Designing a minibinder against a Cof-subfamily HAD hydrolase

Target, a haloacid dehalogenase superfamily hydrolase from Bacillota: MYKLVGCDLDDTLLRDDFSISDKSKEAINRAVEKGIKFVVVTGRITAAARKFVEELGLDLPYASFQGAKIIDPVKGEAIYSSELKKEKILEIIRYAEMHNIHINLYDDEKIFVKEKNKWTEYYESFAKMVETVEVGSLVDFDFKSTPKMILMDEREKLDEISNEIKGFISDDVNMFYSKTNFLEFTDKNATKGFALKLLADKWGIDRSEVIAIGDNYNDESMLRYAGLGVAVGNAEDGMKAISGYIAPSNEEDGVAHVLEKFILNE

Starting binder, 79 residues: MPIKVTIADFRAFISTEGADPAALAAYFIKQFRAAGDEEGLRQLRRLLRKILASDSIDAREMRAAPNSAEIQAFVEQPD

Co-folded model of the target and the binder:
Amino acid sequence: MYKLVGCDLDDTLLRDDFSISDKSKEAINRAVEKGIKFVVVTGRITAAARKFVEELGLDLPYASFQGAKIIDPVKGEAIYSSELKKEKILEIIRYAEMHNIHINLYDDEKIFVKEKNKWTEYYESFAKMVETVEVGSLVDFDFKSTPKMILMDEREKLDEISNEIKGFISDDVNMFYSKTNFLEFTDKNATKGFALKLLADKWGIDRSEVIAIGDNYNDESMLRYAGLGVAVGNAEDGMKAISGYIAPSNEEDGVAHVLEKFILNE
Amino acid sequence: MPIKVTIADFRAFISTEGADPAALAAYFIKQFRAAGDEEGLRQLRRLLRKILASDSIDAREMRAAPNSAEIQAFVEQPD
């Protein structure tokens, strides 16, 4: 008997046009009415995830920032965070500033930068949910931790930089490209699997009673954690290979199908 | 200012950074045109047509945006 469902947003619950189908909304509502904990677990920043949690009418915690944050939607505050401590990334910040590489240092609703430049203009041209704040050198900026940090430059420059950073980066800091011009850093424990486990433990739910639904490599940790890992039909081959069930695609209401089959018994 | 972009970047900005879809569309149209990236323009046009035909939050925001006429003109062009 399953009691908890951890579900990715993009390319899983959301259709390609970023909508949630009526069929999926109804299936989720019926599962929740049966007492199922339906939890959104997403790579999106908190502000961008909140709108879908609100659209679904969910009052349960959700995970944002790839699992770095768990948010209580009723109180509107984080109940857990797995953030990069300053001491773990300070040498990366020094290196980036020495080479005039732009840094976005995230807070929930703010982005701290040394100074605004073309990369700030690029980001601000479409990212209206957060405020960019100039603070001067981030080496000297007084902060304790961040949910993520991004270096921005031309891809060729970032390739050179990432090769150098590999030589001194802490083992508990992830480094990866999130976009062509974005070299992103997150805490090693900022994973969807860890966030889902924390919620299961909080509710006394055994992992054998957990379903996780996803499509891509950032979902791997929760697909492996759950008693039933589900890949949607549009998922990466590697995610299908590690999953116990392959559902229809996001365009074919794969999430609704999973709930109907394993929760609602239809 | 030649910031190279791809259609995968467009989708990623919507997904991870919570980008304003109308502003993102305008920016990407400009960059693909400046680069002469006709395949990028075709892919973006098809995606925007699909979004604007839906009742998604992104579709509603895009239709209500100050630049909605610009986006409509773009999606109405032939491939």

The binder starts out against a varied site. The target offers aromatic patches around Y122/F126 and F18/F52, a polar cluster of Y106, Y123, K148 and K179, and acidic loop residues D10, D16 and D17. Every structure and binding verdict here comes from computation, not experiment. Each round mutates the template, the best design so far.

Round 1. Problem: What does E17D/I51L/D58Y do to the starting binder? Solution: It is predicted to boost binding and becomes the template. In helix 4, binder Y58 trades a salt bridge with target K51 for packing on F18 and F52 and a hydrogen bond to R44. The shorter binder D17 keeps target Y123 and K179 but loses Y106, K148 and F182, while binder L51 loses target F18. The tyrosine, suited to an aromatic patch, plausibly outweighs these losses.

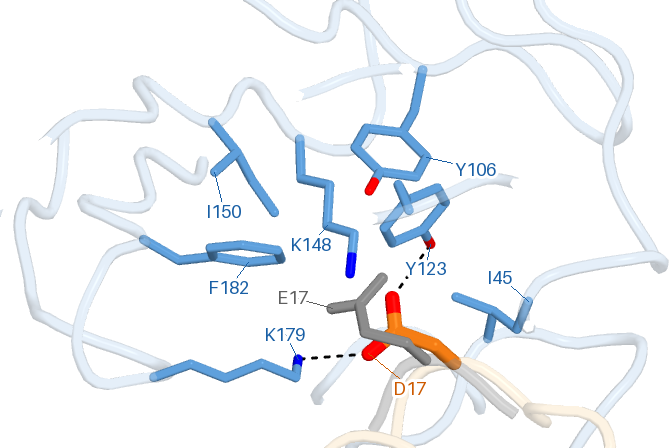
E17D near target Y106, Y123, K148 and K179, with the old side chain gray, the new one orange and the target blue. The close-ups each come from a single predicted structure, whose polar contacts are dashed; a bond that most other predictions lack is treated as absent in the text.

Round 2. Problem: How does K4Q/V5E/E61K fare? Solution: It comes out far behind in the prediction, with no reliable placement on the target. Binder K4 and E61 make only glancing contacts in the template, but V5 rests on target Y122. A carboxylate may suit that ring poorly, and binder K61 could repel target K51.

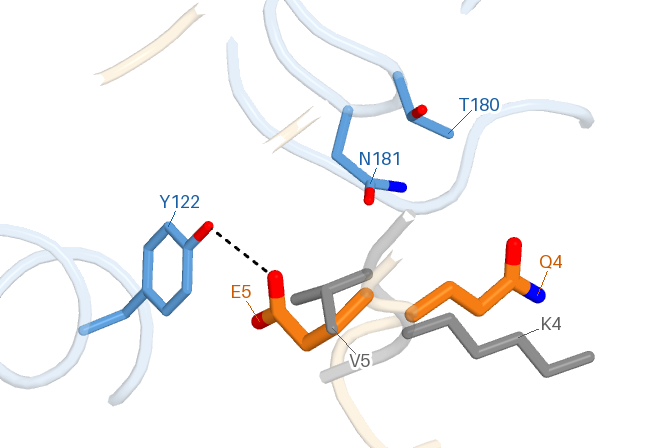
K4Q/V5E with target Y122, T180 and N181.

Round 3. Problem: What follows from A19K/A23G/L24I? Solution: The mutations are predicted to diminish binding sharply, and the binding mode becomes uncertain. All three original residues lie against target F126. Lysine adds charge there, while glycine and the β-branched isoleucine may destabilize the binder's helix 2.

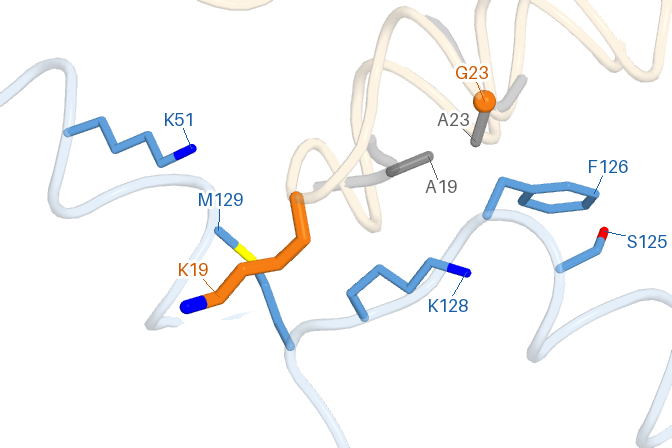
A19K/A23G laid onto the earlier design's pose, near target S125, F126 and K128.

Round 4. Problem: Where does M1Y/G18V/Y27W stand against the template? Solution: It comes out behind in the prediction. Binder Y1 only grazes target K118, which methionine leans on, and W27 keeps target Y122 but loses F126. Binder V18 reaches that ring as A19 shifts its packing to target A127. The larger side chains seem to rearrange the packing without improving it.

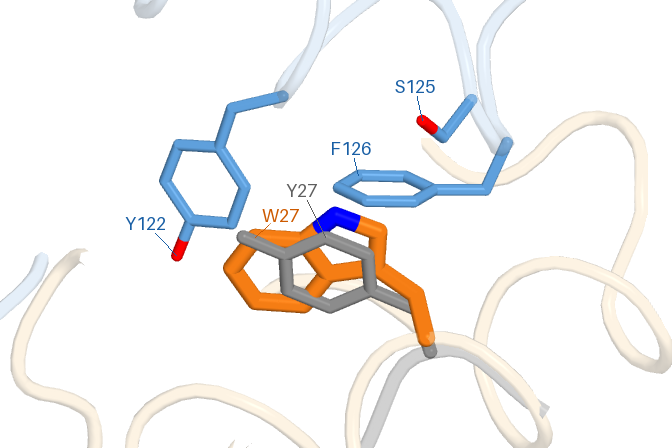
Y27W with target Y122, S125 and F126.

Round 5. Problem: What is the effect of K4L/A23W/L24Y? Solution: Predicted binding drops steeply, and no dependable pose emerges. Binder K4 is peripheral, whereas A23 and L24 sit on target F126. Two large rings may not fit where alanine and leucine do.

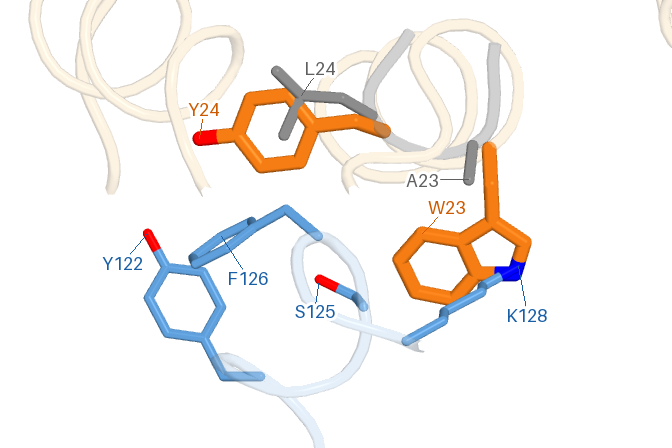
A23W/L24Y with target Y122, S125 and F126.

Round 6. Problem: How does A12V/F13Q/L24R compare? Solution: The prediction puts it far behind and cannot place it confidently. In the template, binder A12 touches target K179, F13 nestles among Y122, Y123, F126, K179 and F182, and L24 covers F126. Glutamine and arginine probably strip this aromatic surface of its hydrophobic partners.

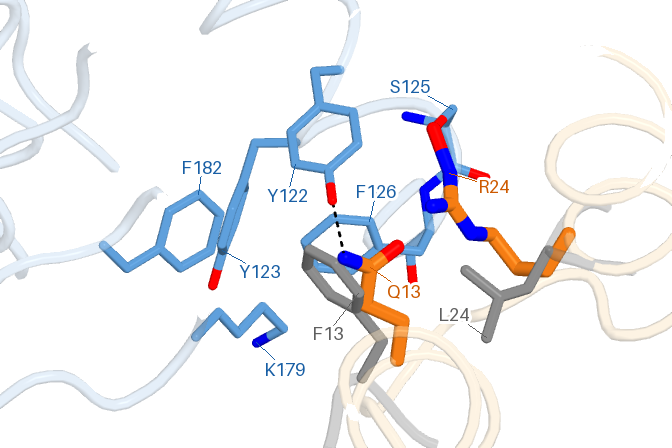
F13Q/L24R with target Y122, Y123, F126 and F182.

Round 7. Problem: What happens with M1Y/T16Q/F28R? Solution: This set is predicted to diminish binding. Binder Q16 gains hydrogen bonds to target K148 and K179 but gives up threonine's backbone pairing with I45, which may help position helix 1. Binder Y1 leaves target K118, although P2 moves in. Binder position 28 has no steady target contact either way, so any effect there is likely indirect.

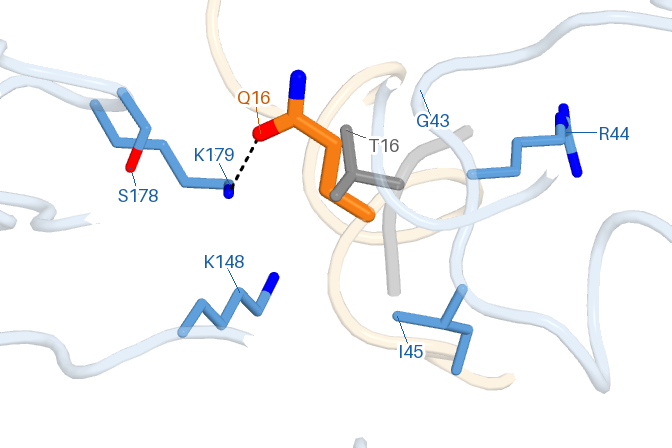
T16Q with target I45, K148 and K179.

Round 8. Problem: What is the outcome of V5Q/F13I/L51I? Solution: It comes out ahead in the prediction and is the new template. Binder Q5 still rests on target Y122 and adds a hydrogen bond to it, while the restored I51 regains target F18. Binder I13 keeps only target F126 and K179, but S15 and T16 recover hydrogen bonds to target D10 and K179. The smaller hydrophobe may let helix 1 settle, though no mutation can be credited alone.

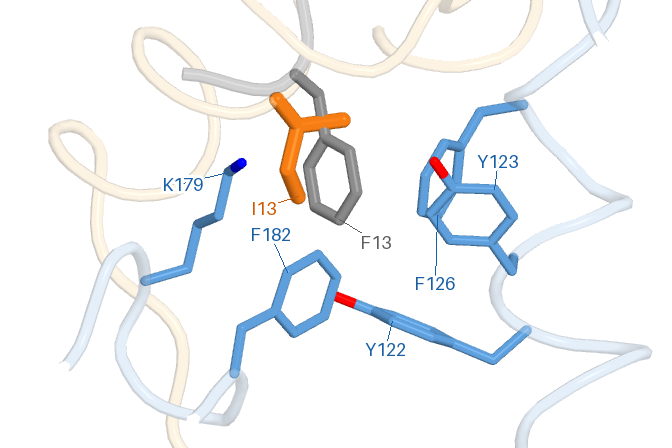
F13I with target Y122, F126, K179 and F182.

Round 9. Problem: How does D20N/A23G/E61A perform? Solution: It is predicted to diminish binding greatly. Binder N20 keeps the backbone hydrogen bond to target F126, but G23, A19 and Y27 all lose that ring. Two salt bridges also vanish, from binder E61 to target K51 and from binder D17 to target K179. Thinner packing and weaker charge pairing probably both contribute.

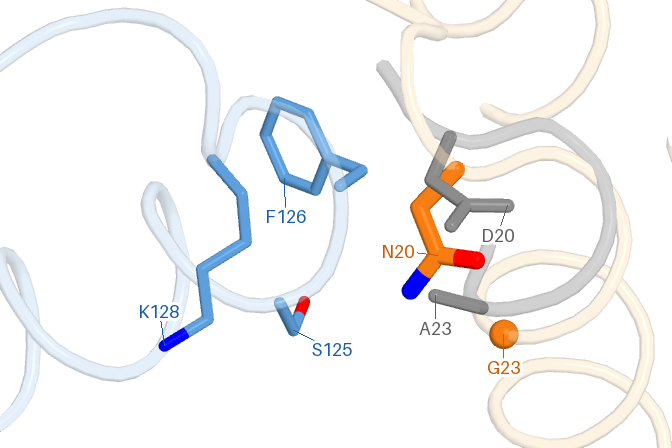
D20N/A23G with target S125, F126 and K128.

Round 10. Problem: What does D17E/A19V/L47F change? Solution: The trio is predicted to boost binding and is carried forward as the template. Binder E17, one carbon longer, reaches target Y106 again while holding Y123, K148 and K179. Binder V19 offers target F126 a larger nonpolar surface. In helix 3, binder F47 meets target F18, where leucine only brushes D16. Each could help, and aspartate may simply have been tolerated in round 1.

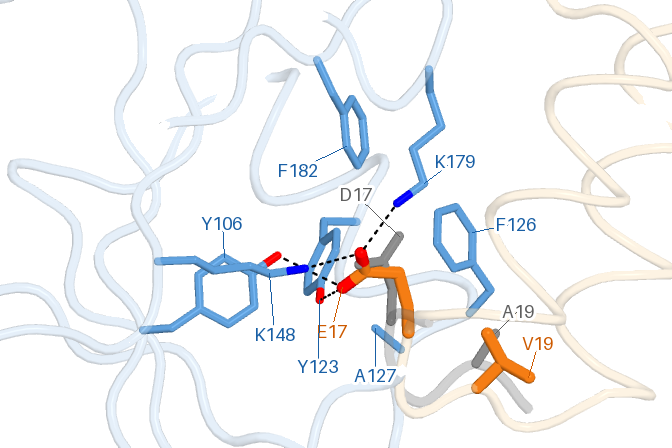
D17E/A19V with target Y106, Y123, F126, K148 and K179.

Round 11. Problem: How does Q5F/G18W/L24S rank? Solution: It falls far behind in the prediction. Binder F5 stays on target Y122 but loses the hydrogen bond. Binder W18 forfeits glycine's backbone bonds to target K128 and M129 and gains little, suggesting the loop accommodates bulk poorly. Binder S24 still touches target F126 and bonds to the S125 backbone, but Y27 slips off F126.

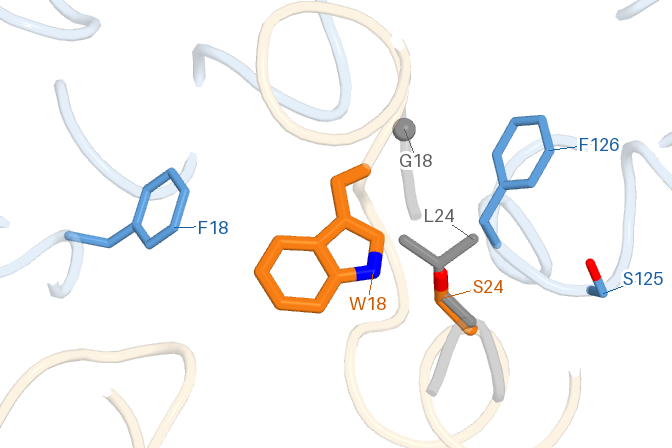
G18W/L24S with target F18, S125 and F126, the old binder laid onto the new pose.

Round 12. Problem: What comes of A12D/I14W/F47K? Solution: The prediction places it behind the template. Binder D12 forms no salt bridge with target K179 and loses alanine's packing there. Binder W14 keeps target F18 but not the backbone bond to R44, and T16 loses target I45, hinting that helix 1 shifts. Binder K47 retains target F18 and bonds to the D16 backbone, apparently too little to compensate.

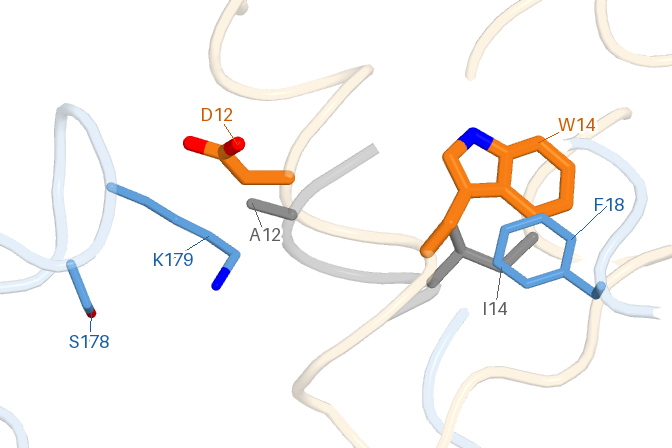
I14W/A12D with target F18, S178 and K179.

Round 13. Problem: What is the verdict on I13L/L24E/K50R? Solution: It is predicted to diminish binding severely, leaving the pose unresolved. Two mutations are conservative: one reshapes the hydrophobe on target F126 and K179, and the other keeps a positive charge for target D16. Binder E24, putting a charge against target F126, is the likeliest cause.

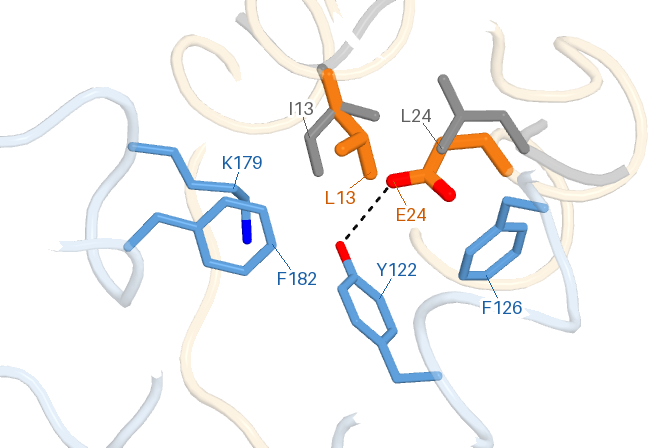
I13L/L24E with target Y122, F126 and K179.

Round 14. Problem: How does the binder respond to I14E/F47T/I57A? Solution: It comes out far behind in the prediction, without a convincing complex. Binder I14 and F47 both cover target F18, and I57 lies against target K51, F52 and E55. Charged or smaller replacements presumably remove much of this nonpolar contact.

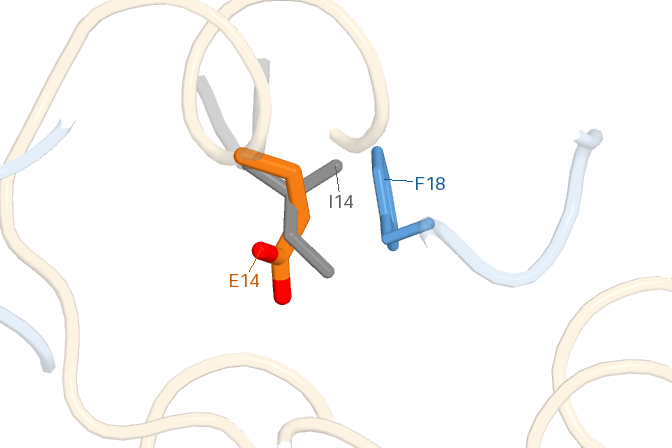
I14E with target F18.

Round 15. Problem: What results from L24M/Y58N/E61G? Solution: A large loss of binding is predicted, with no trustworthy pose. Asparagine is unlikely to match binder Y58's reach across target F18, K51 and F52, and glycine cannot form binder E61's salt bridge with K51. Methionine remains nonpolar for target F126 but may fit differently from leucine.

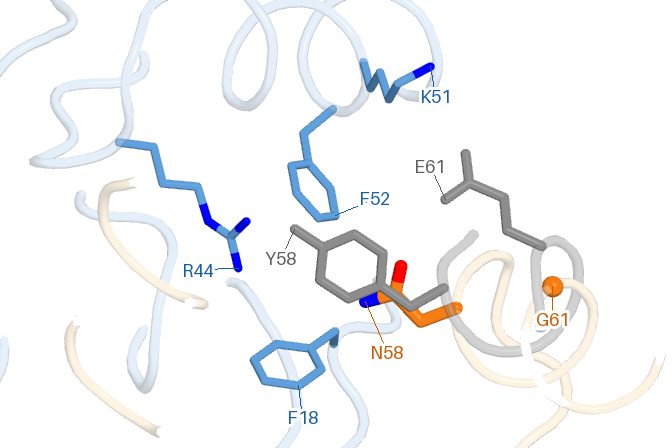
Y58N/E61G with target F18, R44, K51 and F52.

The best design is the round 10 template, which differs from the start by V5Q/F13I/A19V/L47F/D58Y. It comes out far ahead of the starting binder in the prediction, with a confidently modelled interface.

Final binder: MPIKQTIADFRAIISTEGVDPAALAAYFIKQFRAAGDEEGLRQLRRFLRKILASDSIYAREMRAAPNSAEIQAFVEQPD

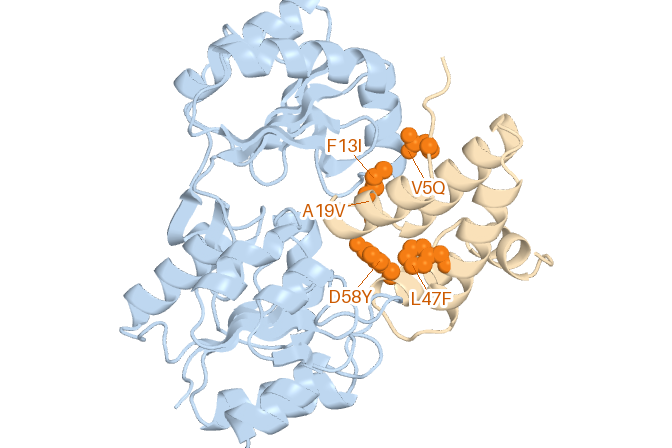
The final complex, with the target pale blue, the binder pale orange and side chains that differ from the start as orange spheres.

The predictions favor covering both aromatic patches. Binder I13, V19, L24 and Y27 supply nonpolar surface around target F126, while I3, Y27 and the hydrogen-bonding Q5 meet Y122. Binder I14, F47, I51 and Y58 surround target F18, with I57 and Y58 on F52.

They also favor matched charges: binder E17 at target K148 and K179, binder K50 at target D16, and binder E61 at target K51. Binder T16 and G18 preserve backbone pairing with the target's loops.

The predictions argue against bulk at binder positions 18 and 23, glycine at 23, and charges against the target's rings. Every variant that replaces binder L24 trails badly. Because mutations always come in threes, each of these preferences remains an inference.